A tryptophan on one of the target's helices offers a binder a broad aromatic surface, with acidic side chains close by. The target is a MafI family immunity protein from Streptomyces, possibly a single domain of it, and the binder is a helical miniprotein of 70 residues. All structures and binding outcomes here are computed, and none is measured.

Target sequence: MAALLGDSPLASEAVITDVRDLLSHGEEALAFDTMCSWIYEDALPLTRQFHARLVALASEMETPTSVQRLDELLGD

Starting binder: SSRRLDDPGFSESLRRILRRMADRLPPADAEEARAAFEEFGAEELVEILRAPFRRLLSVVESLAEERRAA

That tryptophan is Trp38. The site also includes the target's acidic Asp18, Asp21, Glu27, Glu41 and Asp42, its nonpolar Leu22 and Leu30, and His25. The binder meets it with its first and third helices and nearby loops. Every step mutates the best binder so far, called the template, and is compared with it.

The modeled complex suggests that R16I/L49M/F53Y greatly loosens binding. In the first helix, binder Arg16 forms salt bridges with target Asp18 and Asp21, which uncharged isoleucine cannot replace. In the third helix, Met49 keeps target Leu30 but trades Leu22 for Thr34. Loop residue Phe53 lies against target Ser37, Trp38 and Glu41, whereas Tyr53 meets Tyr40 and Thr65 and hydrogen-bonds to the Ser66 backbone. The binder shifts, its Arg24 loses the bridge to Glu41, and no single mutation can be blamed.

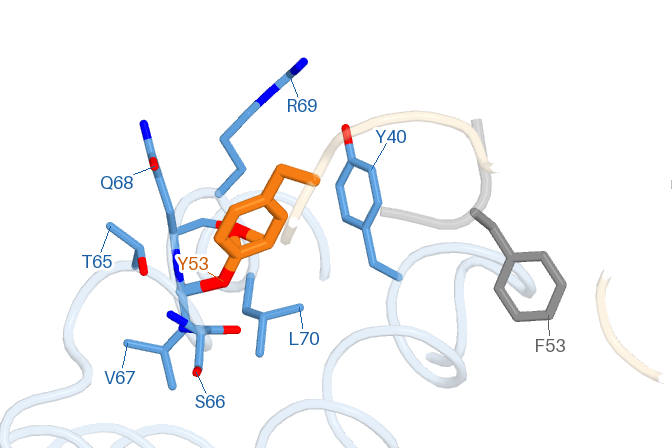
F53Y near target Tyr40, Thr65 and Ser66, with the old binder laid onto the new pose, the old side chain gray, the new one orange and target residues blue. Only one of the repeated predictions is pictured each time, with dashes for its possible hydrogen bonds; the text counts only contacts that most of the models share.

If I17T/R50M/F53E is applied, predicted binding falls steeply. In the first helix, the smaller, polar Thr17 keeps target Asp18 but loses Leu22. Met50, in the third helix, settles against target Ala29 and Leu30, where arginine only grazed Leu30 and Asp33. Glu53 finds no lasting partner, perhaps because it brings negative charge to an acidic surface. The binder moves, and new contacts from its Arg55 and Leu57 come at the expense of those from Val46 to target Leu30 and Leu49 to Leu22.

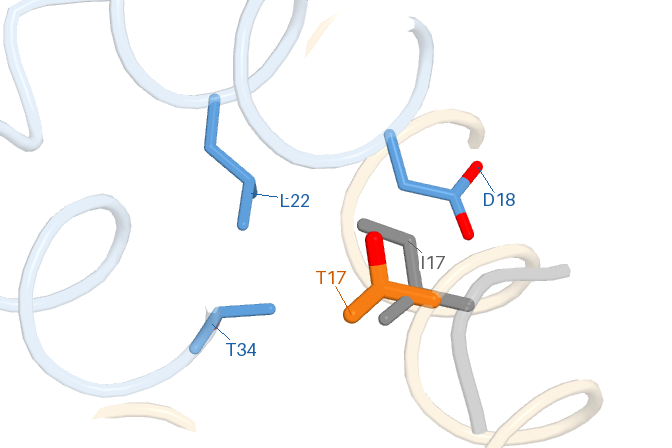
I17T with target Asp18, Leu22 and Thr34.

The binder bearing M21V is predicted to underperform the template. Valine still touches target Trp38 from the first helix, but binder Arg24 loses its salt bridge to Glu41 and Leu49 loses Leu22. The shorter, branched side chain may alter how its neighbors sit.

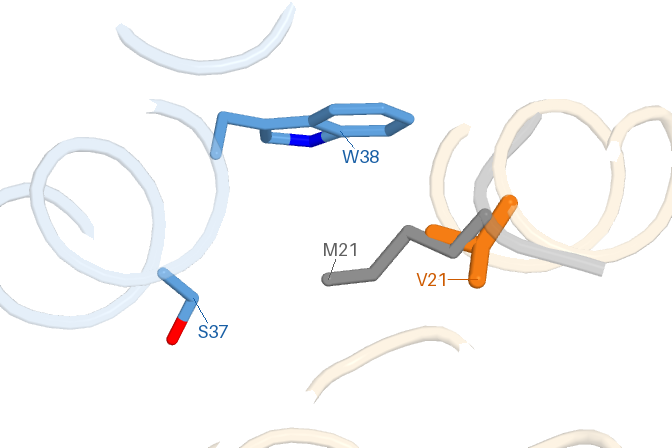
M21V with target Ser37 and Trp38.

Consider M21V/A64L. Its predicted affinity is far below the template's. Val21 again meets target Trp38, and position 64, in the fourth helix, has no stable target contact before or after. Binder Phe53 leaves Trp38 and Glu41, Leu49 leaves Leu22, and Leu57 picks up Glu41. Since the drop exceeds that of M21V alone, Leu64 may do indirect harm.

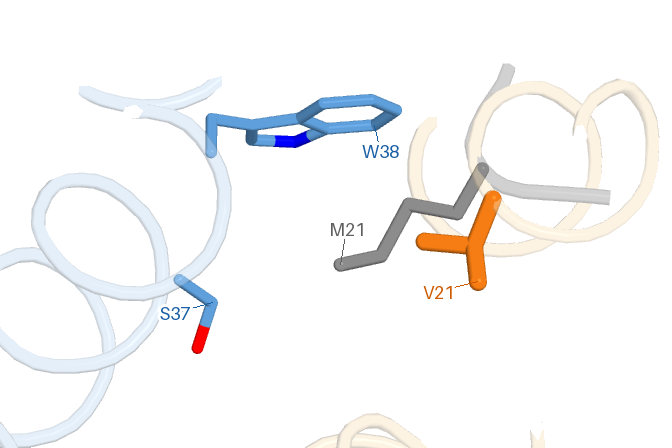
M21V beside target Ser37 and Trp38, in the double mutant.

The modeled interface after L14Y is plausibly much less stable. Binder Leu14, in the first helix, only brushes target Leu22 and Leu30, yet with tyrosine no reliable binding arrangement emerges. A light contact need not mean spare room: the larger, polar-tipped ring may crowd this nonpolar patch or the binder's own core.

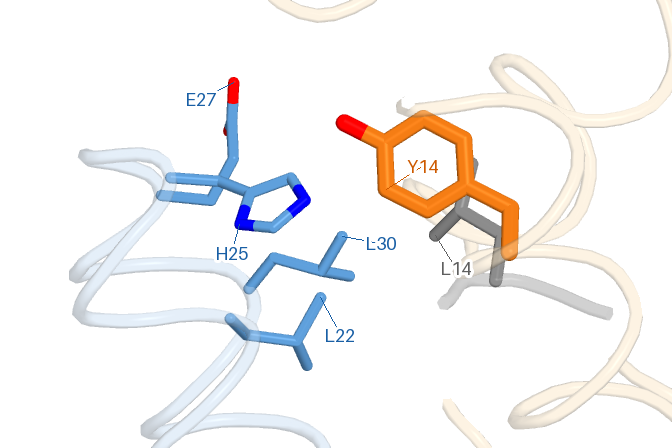
L14Y with target Leu22, His25, Glu27 and Leu30.

With G9A/E32R, the binder likely ranks above the template in predicted binding. Position 9 grazes target His25 as either residue, and position 32, in the second helix, stays off the target, so contacts do not explain the gain. Alanine may steady the first helix, and arginine makes the binder more positive toward an acidic partner. Both mutations enter the template.

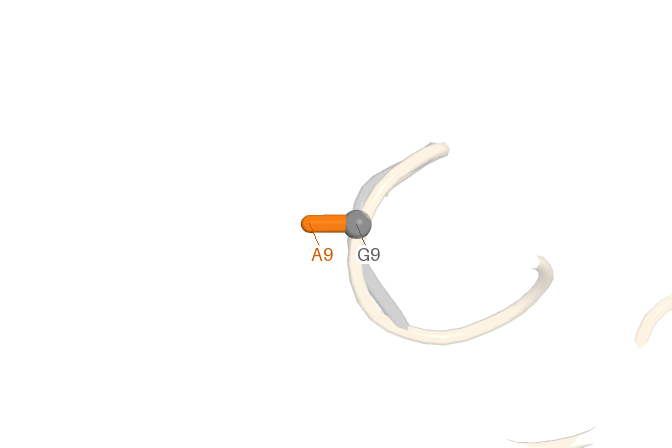
G9A, with no target residue near enough to be drawn.

The model suggests that L14A/I17L/R24D weakens binding sharply. In the template's first helix, Leu14 skims target Leu22 and Leu30, Ile17 rests on Asp18 and Leu22, and Arg24 lies against Trp38 while pairing with Asp42. The mutant cannot be placed with confidence. Aspartate facing an acidic patch is a natural suspect, though the nonpolar changes could also matter.

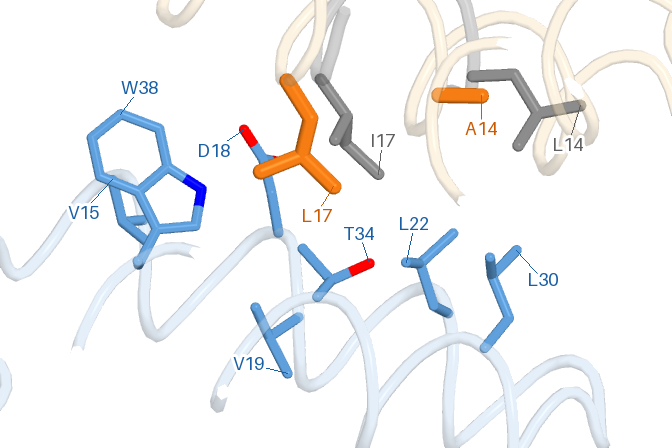
I17L and L14A near target Asp18, Leu22, Leu30 and Trp38.

If R16Y/R24I is introduced, binding is expected to drop a long way. Both arginines form salt bridges, binder Arg16 with target Asp18 and Asp21, and Arg24 with Asp42. Neutral replacements cannot supply these, which may be why the model finds no dependable pose.

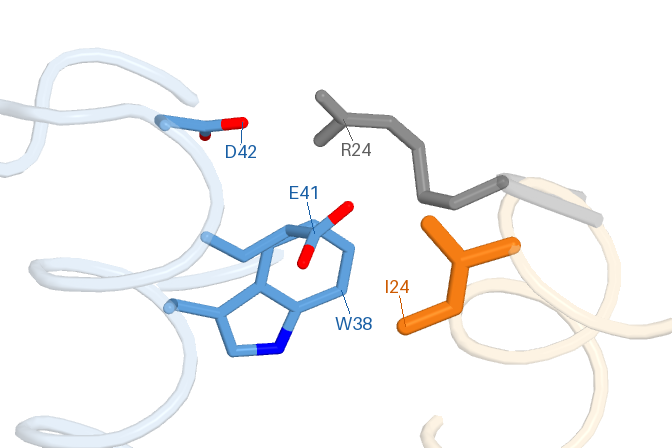
R24I near target Trp38, Glu41 and Asp42, with the variant laid onto the earlier design's pose.

The binder bearing M21V, now on the G9A/E32R background, is predicted to outperform the template. As before, Val21 keeps target Trp38 and binder Leu49 loses Leu22. This time, however, Arg24 bridges to both Glu41 and Asp42, which may contribute to the reversal. The same mutation can fare differently on different backgrounds. M21V is carried forward.

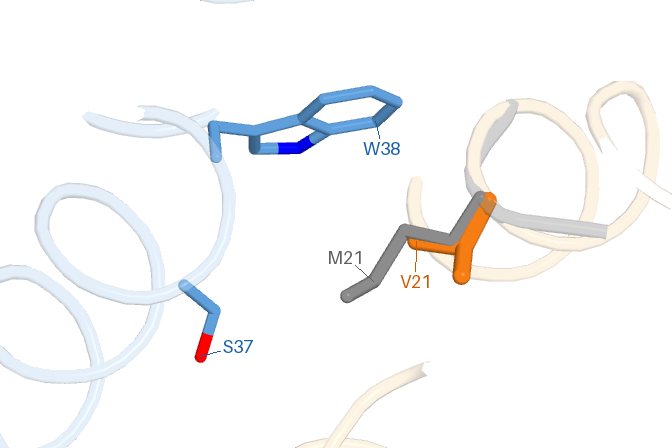
M21V next to target Ser37 and Trp38.

Consider R24F/V46E/L49V. Computed affinity is greatly lowered, and the binder's position becomes uncertain. Phenylalanine might lie against target Trp38, but it cannot replace Arg24's bridges to Glu41 and Asp42. Binder Val46 and Leu49 both cover target Leu30 from the third helix, and one becomes charged while the other shrinks. Any of these changes could be costly.

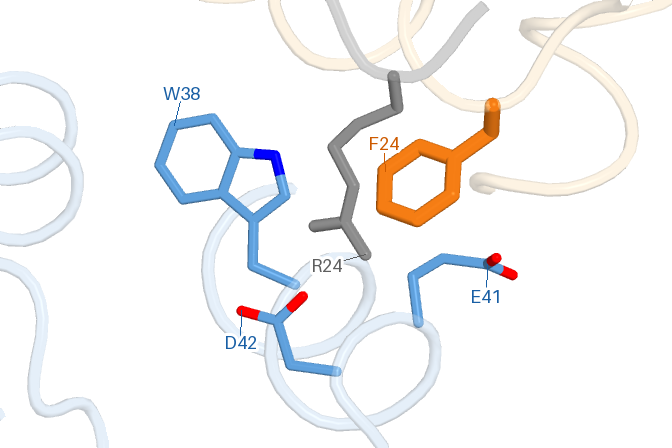
R24F with target Trp38, Glu41 and Asp42.

The predicted interface after S2P/L5Y/S62R is plausibly more stable. In the binder's opening loop, Tyr5 lightly touches target Glu27, where leucine had no lasting contact. Positions 2 and 62 remain away from the target. Proline may restrain the loop and Arg62 adds positive charge, but the contacts explain little and credit cannot be divided. All three join the template.

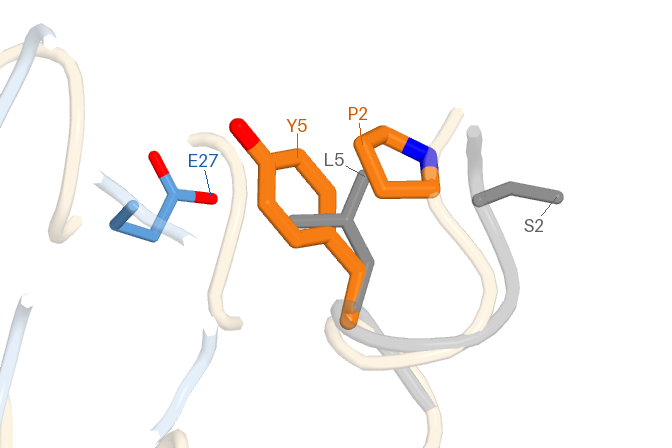
L5Y and S2P with target Glu27.

With A9V, the binder likely ranks alongside the template in predicted binding. Valine, like alanine, only skims target His25, so extra bulk at this edge appears to add nothing. Ala9 stays.

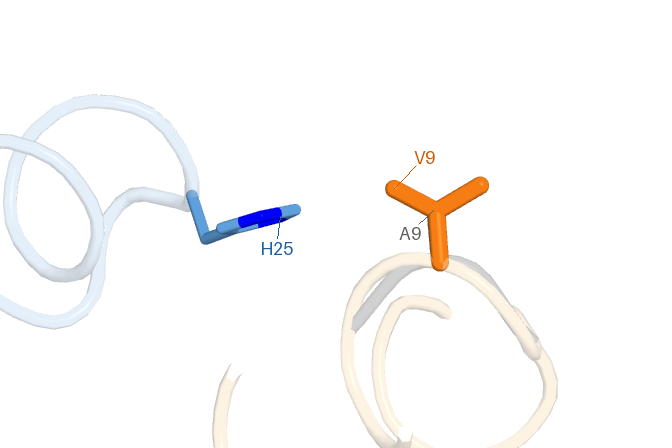
A9V beside target His25.

The modeled complex indicates that F10W/R20Q loosens binding considerably. In the first helix, Trp10 keeps phenylalanine's contacts with target His25 and Glu27 and adds Leu22. Binder Arg20 lies against target Ala14 and Trp38 and bridges to Asp18, whereas Gln20 only brushes that area. Binder Leu49 regains Leu22, while Arg50 loses the contact it has by now made with Leu30. The missing salt bridge is a plausible cause, but the larger ring is not tested alone.

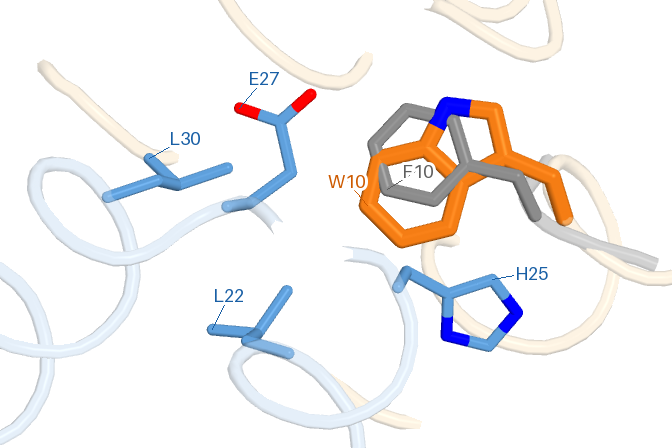
F10W with target Leu22, His25, Glu27 and Leu30.

If F10V is applied, predicted binding goes down steeply. Valine retains target His25 but not Glu27, and binder Arg4 also loses its contact with His25. This single mutation suggests that the ring both spans the target's His25 to Glu27 stretch and supports a neighboring contact.

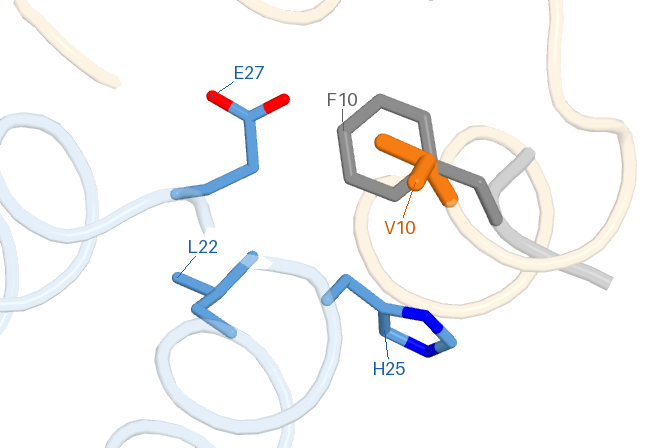
F10V with target Leu22, His25 and Glu27.

The binder bearing R20Q/R24W/L49V is predicted to fall far short of the template, and no trustworthy pose results. It gives up both arginines that touch target Trp38, along with the charges that pair with Asp18, Glu41 and Asp42, and shortens a side chain covering Leu30. Aromatic bulk at position 24 seems unable to make up for these combined losses.

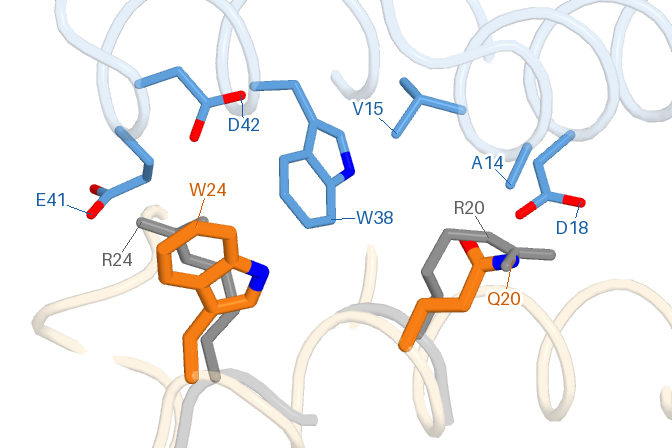
R20Q and R24W near target Asp18, Trp38, Glu41 and Asp42.

Consider R4T/V21Q/R24I. Relative to the template, predicted affinity is lowered. In the opening loop, Thr4 still touches target Glu27 but lacks arginine's salt bridge to it and its contact with His25. Gln21 keeps Trp38, Ile24 only grazes Glu41, and binder Leu49 regains Leu22. Losing charge pairs at both ends of the site is a reasonable explanation, although the mutations are not separated.

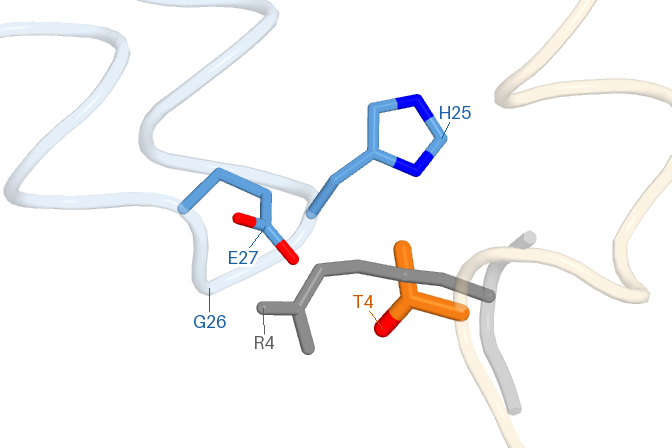
R4T with target His25, Gly26 and Glu27.

The modeled interface after R24K/V46I is plausibly as stable as before. Lys24 keeps contact with target Trp38 and Glu41 and the salt bridge to Asp42, though not the bridge to Glu41. Ile46 covers target Leu30 as valine does. Preserving charge at one position and nonpolar character at the other appears sufficient, and the template is unchanged.

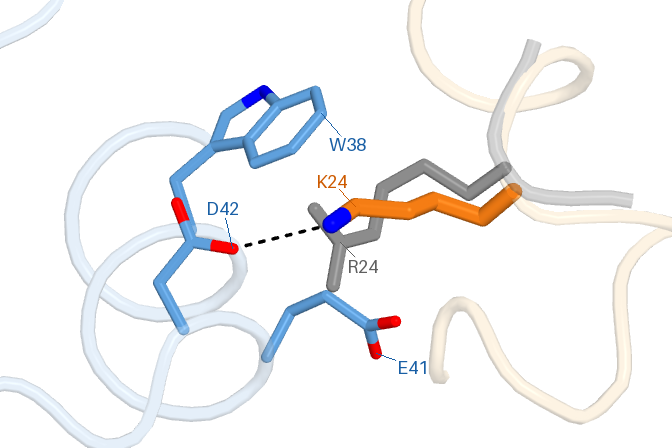
R24K with target Trp38, Glu41 and Asp42.

With R4I/L49A, the binder likely ranks below the template in predicted binding. Ile4 keeps target His25 but loses Glu27 and its salt bridge. Ala49 still reaches target Leu30 with a much smaller side chain, and binder Arg50 no longer rests there. Either the lost charge or the thinner nonpolar cover could account for the decline.

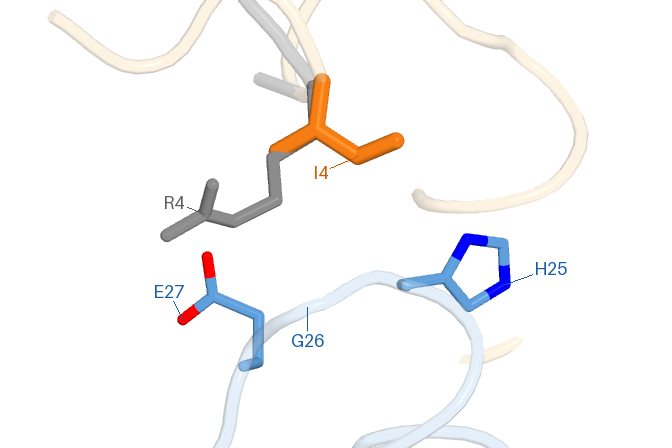
R4I with target His25, Gly26 and Glu27.

The best design overall carries S2P/L5Y/G9A/M21V/E32R/S62R. It is predicted to bind far better than the starting binder, with a confidently modeled interface.

Final binder: SPRRYDDPAFSESLRRILRRVADRLPPADAERARAAFEEFGAEELVEILRAPFRRLLSVVERLAEERRAA

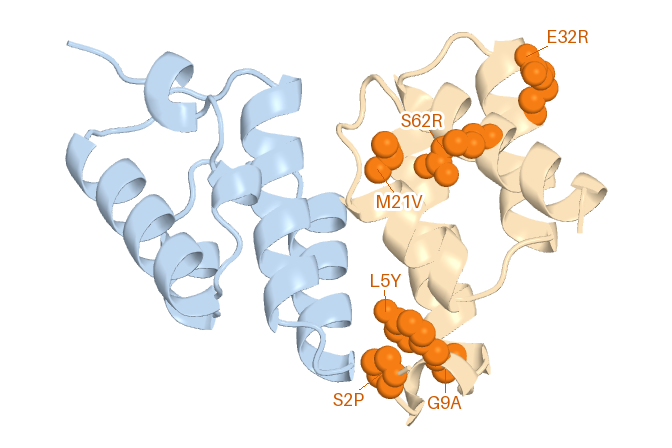
The whole final complex, with the target pale blue, the binder pale orange and side chains that differ from the start shown as orange spheres.

The predictions favor a binder that answers this target's acidic residues with positive charge: Arg4 for target Glu27, Arg16 for Asp18 and Asp21, Arg20 for Asp18, and Arg24 for Glu41 and Asp42, where lysine also appears to serve. Every variant that removes one of these charges fares worse, though always in company with other mutations. Binder Ser13 adds hydrogen bonds to target Asp21 and His25, but is never varied.

Between the charges, the models favor well-fitted nonpolar side chains: Phe10 across target His25 and Glu27, Ile17 against Leu22, Val21 (on the improved background) and Phe53 against Trp38, and Leu49 with valine or isoleucine at 46 over Leu30. They argue against a small residue at 10 or tyrosine at 14 and, less directly, against acidic residues at 24, 46 or 53 and a shorter side chain at 49. The predicted gains keep the main contact residues' chemistry and come largely from the margins of the interface or beyond it, perhaps through a steadier, more positively charged binder.